Side-chain preferences of a nanobody interface with arsenate reductase ArsC

A phenylalanine projecting from a loop of the actinomycete arsenate reductase ArsC was the most distinctive residue of the site studied here. The starting binder, a nanobody of 112 residues, gathered framework and CDR side chains around its ring. All complexes were modelled, so both the structures and the binding outcomes were predictions rather than measurements. Numbering runs sequentially along each chain and follows no antibody scheme.

The target sequence was: MAKRVPEVLFVCVHNAGRSQMAAALTRHYASTALHIRTGGSDPGSRIQPEVVAAMKDIGLSLDEEFPKPLTDDILAAADVVITMGCGDRCPYLPGKRYEDWPVGDPDGAPAEQVAAIRDDIDHRVRALLTSLLPDQPLPPPRTP

The starting nanobody sequence was: EVQLVESGGGLVQAGGSLRLSCVASGIILSKYIMAWYRQPPGNERDWVATIYKDYIGYADSVKGRFTVSRDNAKNTLYLQMNSLEPEDTATYYCWDQLHQIWGQGTLVTVSS

The two are predicted to dock like this:
């Protein structure tokens, strides 16, 4: 049996909020067990400052991250594609596991609401990782 | 085998300019998201600039001073750095998103 590292792609519209939070949480829990990628259907110019702040509150940095477009190559490489609010605009390739997460949009939201969106995404990330990596216990969720 | 090789670093006075190059082999770099990162001494690596087809992005700290570009015929990525400041001192790396490959880095030292 081949021991291939699963490829997980997180997608939102701007790659500046939801997908960045999901990826940062996934890296925290499972960076050695998965390949993690992000993209946007219409990338923004920067990661949203309210998102940077909300992730920093739980000790996770987004300094290495930036909004970027979806490319055919990262879609082809993905085993699992998680969409967050891009609707019907996300490209579809057969044979991949697709999940749509109906999470709130943090753009322009007050800090408390951004934190609630982050925590919702954290719950979903933990559920996804339990499914993908059933033999790996997860550390507890990070809190401010 | 995919390789990325950065060059063009050196010692420069504040206010000066440098152009960094990243030559790719084993990939056609225009097909992938390519980025410049930098690692200041004793600090974590920070994103600087990104290019993919017509998409270009910059970190806020370098907007208006740095320009990313590429020459597809030479399979080379460039970073033109103008109005350099001491806080720009770092080892600069180019990076390929799909293969997650880094170059060896080129050191830029900006003296005051």
């Amino acid at each position: 049996m081949a021991k291939r590292v699963p490829e997980v792609l997180f997608v939102c519209v701007h790659n500046a909020g939801r997908s960045q939070m999901a990826a940062a949480l996934t890296r925290h829990y499972a960076s050695t067990a998965l390949h993690i990628r992000t993209g946007g259907s219409d990338p923004g110019s920067r990661i949203q400052p309210e998102v940077v702040a909300a992730m920093k509150d739980i000790g996770l940095s987004l300094d290495e991250e930036f909004p970027k477009p979806l490319t055919d190559d990262i879609l082809a490489a993905a085993d699992v594609v998680i969409t967050m609010g891009c609707g019907d605009r996300c490209p579809y390739l057969p044979g991949k596991r697709y999940e749509d997460w109906p999470v709130g949009d943090p753009d322009g939201a007050p800090a408390e609401q951004v934190a609630a969106i982050r925590d919702d995404i954290d719950h979903r990330v933990r559920a996804l990782l339990t499914s993908l990596l059933p033999d790996q216990p997860l550390p507890p969720p990070r809190t401010p | 085998e995919v390789q990325l090789v950065e060059s063009g670093g050196g010692l420069v006075q504040a206010g000066g300019s440098l152009r960094l190059s990243c030559v790719a082999s084993g990939i056609i770099l225009s097909k992938y998201i390519m980025a410049w990162y930098r690692q200041p001494p004793g600090n974590e690596r920070d994103w600087v600039a990104t290019i993919y087809k017509d998409y270009i992005g910059y970190a806020d700290s370098v907007k208006g001073r740095f320009t990313v570009s590429r020459d597809n015929a030479k399979n080379t990525l460039y970073l033109q750095m103008n109005s350099l400041e001491p806080e720009d001192t770092a080892t600069y790396y180019c990076w390929d998103q799909l293969h997650q490959i880094w170059g060896q880095g080129t050191l830029v030292t900006v003296s005051s």

The phenylalanine, target F66, was contacted by binder I33, A35, Y37, W47, T50 and W95. CDR2 lay against the target's P43, P69 and T71, while CDR3 reached R37 on a strand and D73 and I74 on a helix. In each round a script made one replacement in the current lead, initially the starting design, and the variant was compared with that lead.

The first round added a methyl group in CDR2 with G57A, where the glycine had no lasting contact with the target. The replacement was predicted to be tolerated, with no clear gain, and the lead was unchanged. Alanine made no steady contact either. A salt bridge between binder D60 and target R46 disappeared at little apparent cost, suggesting that this pair was dispensable.

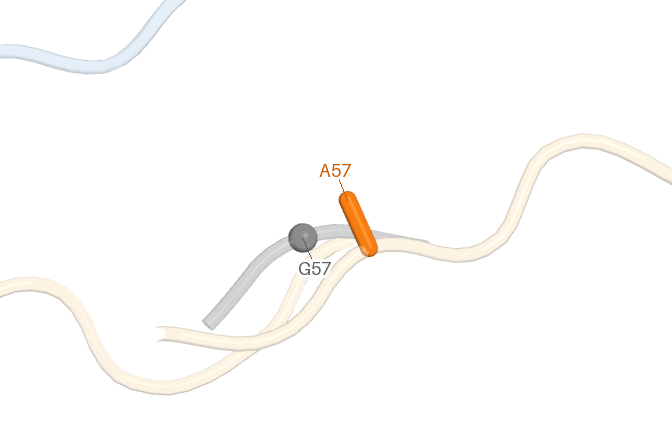
G57A is shown with no target residue near enough to draw; close-ups have the old side chain in gray, the new one in orange and target residues in blue. Each close-up shows one of several predicted models, with close polar atoms joined by dashes; the text counts only contacts that most of the models share.

Round two tested Y55Q in CDR2. The tyrosine had rested against target P43 and P69 and formed a hydrogen bond to the backbone of P67. The variant underperformed in silico and was set aside. It could not be placed reliably on the target, so its contacts were unknown. Aromatic rings stack well on prolines, and a flexible amide probably could not supply that surface.

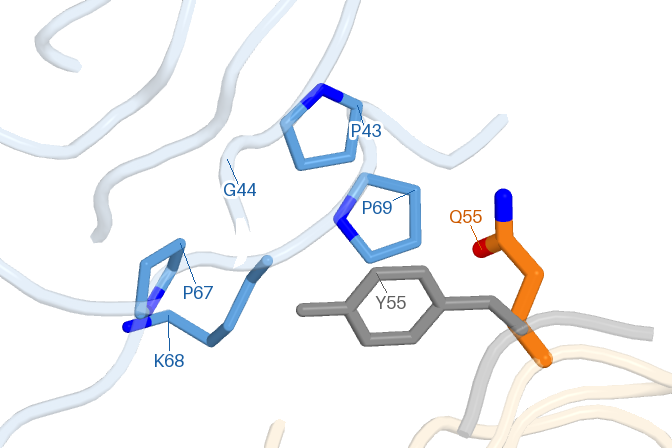
Y55Q is shown with target P43, G44, P67, K68 and P69.

In round three, Y32F removed the hydroxyl from a CDR1 tyrosine that lay against target D73. Predicted affinity was essentially unchanged, and the starting design remained the lead. Phenylalanine kept the contact with D73, which implied that the hydroxyl contributed little.

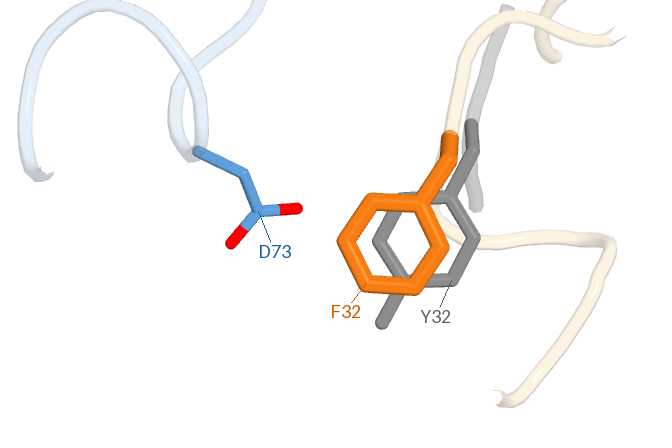
Y32F is shown beside target D73.

The neighbouring position was changed in round four by I33S. This isoleucine had packed against target F66, K68, P69 and T71, in the middle of the site. The replacement was predicted to be damaging and was not kept. No dependable binding mode emerged. A small, polar serine would presumably leave unfilled the space that a branched hydrocarbon had occupied among these residues.

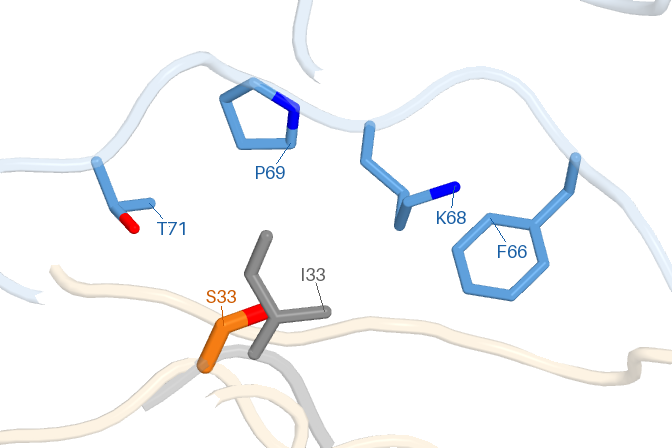
I33S is shown among target F66, K68, P69 and T71.

Round five introduced Y55N at the tyrosine that touched target P43, P69 and the P67 backbone. Asparagine was expected to reduce affinity, so the lead stood. The position of the binder again became uncertain. Like glutamine, asparagine can form hydrogen bonds, but it probably lacked the reach and the broad face needed to cover the prolines.

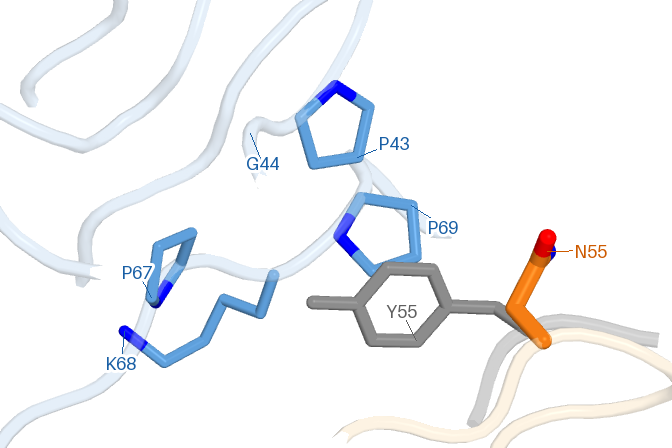
Y55N is shown with target P43, G44, P67, K68 and P69.

Y52A, in round six, shortened a CDR2 tyrosine that had packed against target T71. The variant underperformed by a wide margin in silico and was discarded. Its complex was too uncertain to interpret. The loss was larger than the modest starting contact suggested, so the tyrosine may also have helped to support the binder's own surface.

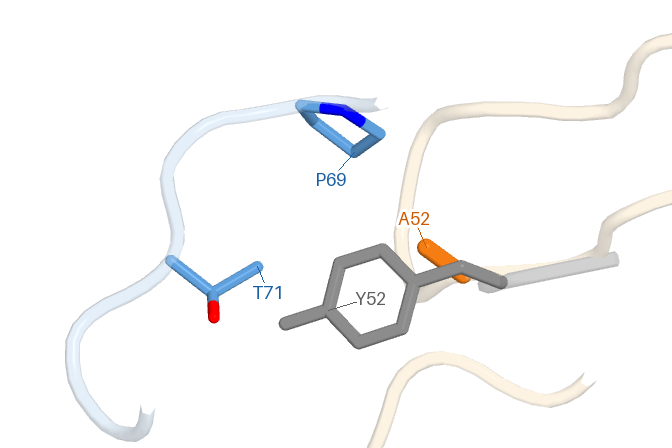
Y52A is shown near target P69 and T71.

Round seven made the conservative replacement Y52F at the same contact with target T71. It was predicted to be damaging, though less so than alanine, and tyrosine was retained. No convincing placement was obtained. The comparison suggested that both the ring and its hydroxyl mattered, although the starting contacts showed no hydrogen bond to the target that would explain the hydroxyl's role.

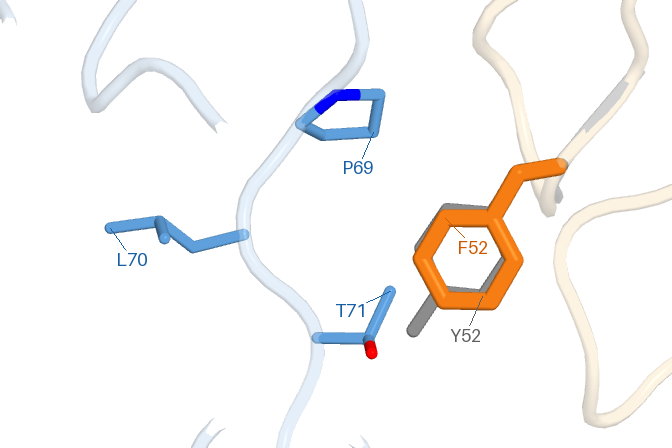
Y52F, laid onto the earlier design's pose, is shown with target P69, L70 and T71.

In round eight, L98E placed an acid in CDR3. The leucine had packed against target D73 and I74, with its backbone hydrogen-bonded to R37. A reduction in affinity was expected, and the replacement was dropped. The variant had no well-defined pose. Glutamate would plausibly have been repelled by D73 while offering I74 a poorer nonpolar partner.

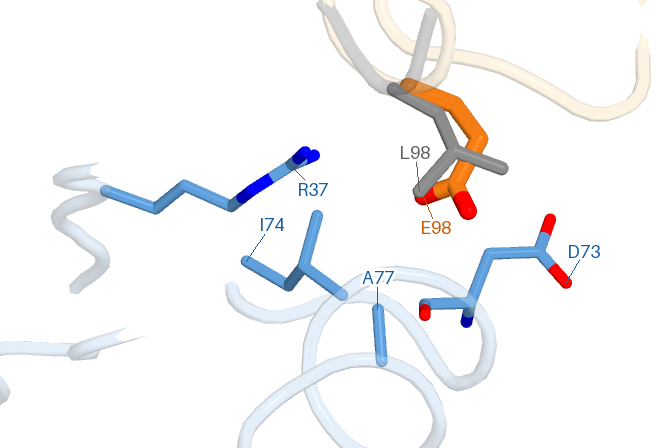
L98E, laid onto the earlier design's pose, is shown with target R37, D73, I74 and A77.

Round nine tested Q97Y, also in CDR3. The glutamine had touched target K68 and I74 and made a hydrogen bond to R37 through its backbone. Tyrosine was predicted to be strongly advantageous, and this variant became the current lead. It preserved those interactions, added packing against R37 and formed a hydrogen bond to the backbone of target T38. The ring probably filled the space between the long arginine and lysine side chains more completely while bringing a polar tip to the strand. Elsewhere, binder Y55 gained a hydrogen bond to the backbone of target G44, binder Y32 left D73, and binder E44 approached the similarly charged target E64.

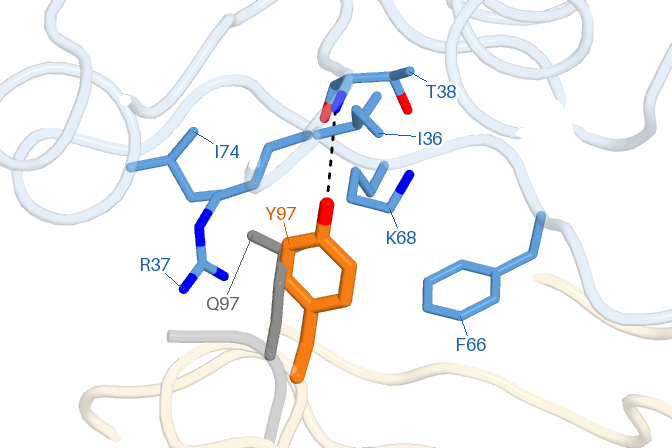
Q97Y is shown with target I36, R37, T38, F66, K68 and I74.

In round ten, Y55Q was applied to the new lead, in which the tyrosine packed against target P43, P67 and P69 and bonded to the backbones of G44 and P67. The replacement was expected to reduce affinity sharply and was rejected. Once more the binder could not be located with confidence. The altered CDR3 evidently did not compensate for losing this ring.

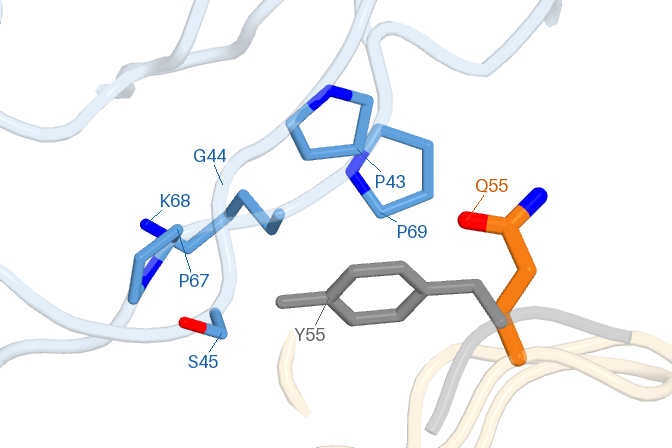
Y55Q is shown with target P43, G44, S45, P67, K68 and P69.

Round eleven examined Y52V, at a tyrosine that now contacted target P69 as well as T71. The prediction was that valine would be severely damaging, and the Q97Y design stayed in the lead. The model gave no trustworthy arrangement of the two chains. Taken with alanine and phenylalanine, this suggested that hydrophobicity alone was insufficient and that the full tyrosine side chain was preferred.

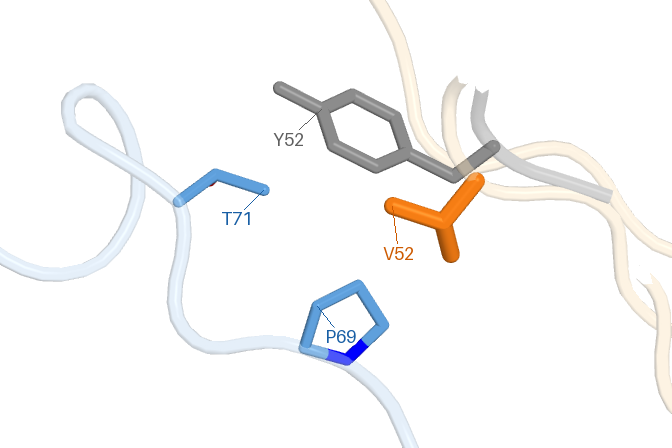
Y52V, laid onto the earlier design's pose, is shown with target P69 and T71.

Round twelve introduced Q100R in CDR3, where the glutamine had only grazed target R37. The variant far outperformed the lead in silico and succeeded it, carrying Q97Y + Q100R. The arginine formed a salt bridge with target E7 and packed against H35. These new interactions on the strands apparently outweighed its proximity to the positive charge of R37. They also came with some rearrangement, as binder W95 lost contact with F66 and the backbone of Y97 no longer bonded to R37.

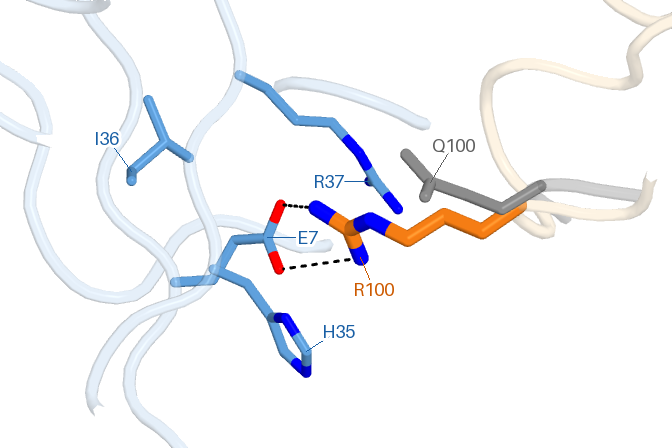
Q100R is shown with target E7, H35, I36 and R37.

In round thirteen, T50L enlarged a CDR2 threonine that packed against target F66. It was predicted to be damaging and was not adopted. Leucine still touched F66, but binder I33 and Y97 lost their contacts with that ring, and Y55 lost its hydrogen bond to the P67 backbone. The extra bulk seemed to crowd an already fitted pocket and displace its neighbours.

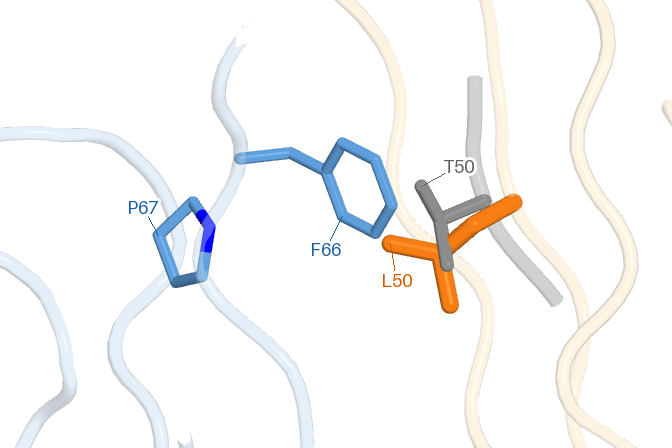
T50L is shown with target F66 and P67.

Round fourteen removed a side chain with Y97G. In the current lead, this tyrosine packed against target R37, F66, K68 and I74 and bonded to the T38 backbone. A large reduction in affinity was expected, so Y97 was kept. The glycine variant found no reliable pose. Emptying this space, and perhaps loosening CDR3, was the likely cause, consistent with the earlier advantage of tyrosine over glutamine.

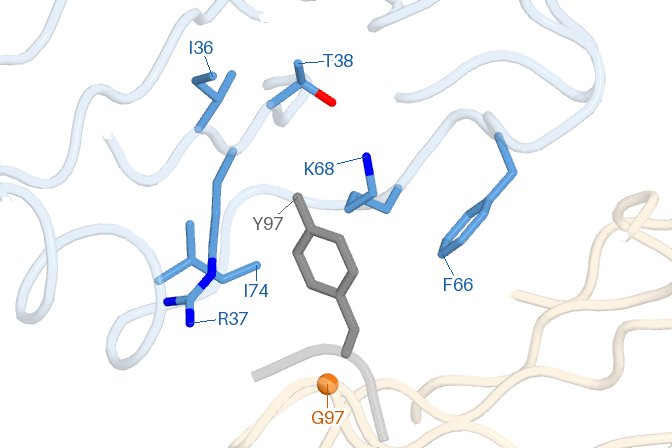
Y97G, laid onto the earlier design's pose, is shown with target I36, R37, T38, F66, K68 and I74.

Round fifteen tested Y55I, putting a branched hydrocarbon in place of the tyrosine that lay on target P43 and P69 and bonded to the G44 and P67 backbones. The variant underperformed greatly in silico, leaving the lead unchanged. Isoleucine retained only the contact with P69, and binder Y97 lost its contact with F66. Since amides had also fared poorly, the position appeared to need ring packing and hydrogen bonding together.

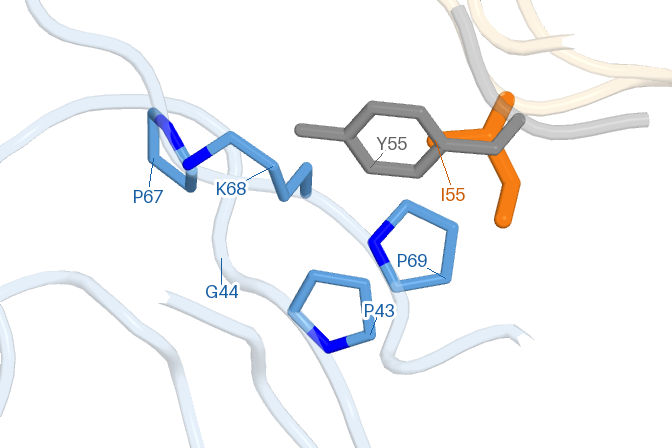
Y55I is shown with target P43, G44, P67, K68 and P69.

The best design overall was therefore Q97Y + Q100R, which had a confidently modelled interface and far outperformed the starting nanobody in silico.

Its sequence was: EVQLVESGGGLVQAGGSLRLSCVASGIILSKYIMAWYRQPPGNERDWVATIYKDYIGYADSVKGRFTVSRDNAKNTLYLQMNSLEPEDTATYYCWDYLHRIWGQGTLVTVSS

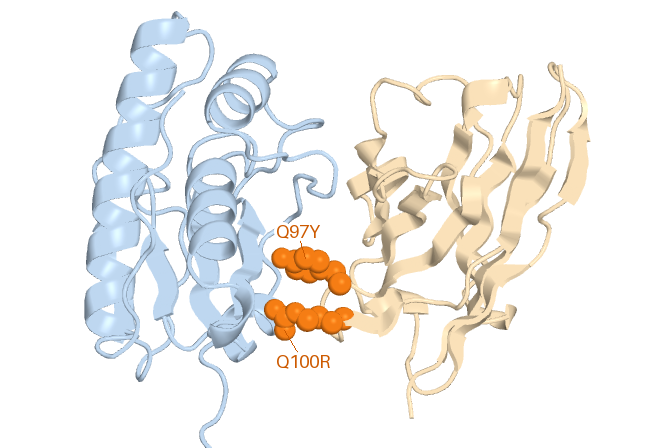
The whole final complex is shown with the target in pale blue, the binder in pale orange and the side chains changed by Q97Y + Q100R as orange spheres.

Overall, the predictions favored a close-fitting enclosure for target F66, with a hydrophobic isoleucine at binder position 33 and a compact threonine at 50. Framework Y37 and W47 also lined this pocket and bonded to the target backbone, but were never varied. Tyrosine was preferred at 52, against P69 and T71, and at 55, where it could cover the prolines and reach the loop backbone. In CDR3, the models favored tyrosine at 97 among R37, K68 and I74, a nonpolar leucine at 98, and a long, positive arginine at 100 to pair with E7. Positions 32 and 57 accepted the conservative replacements tried. The changes to avoid, on these predictions, were shrinking the side chains at 33, 52, 55 or 97, removing the hydroxyl at 52, adding bulk at 50, and placing an acid at 98 beside target D73.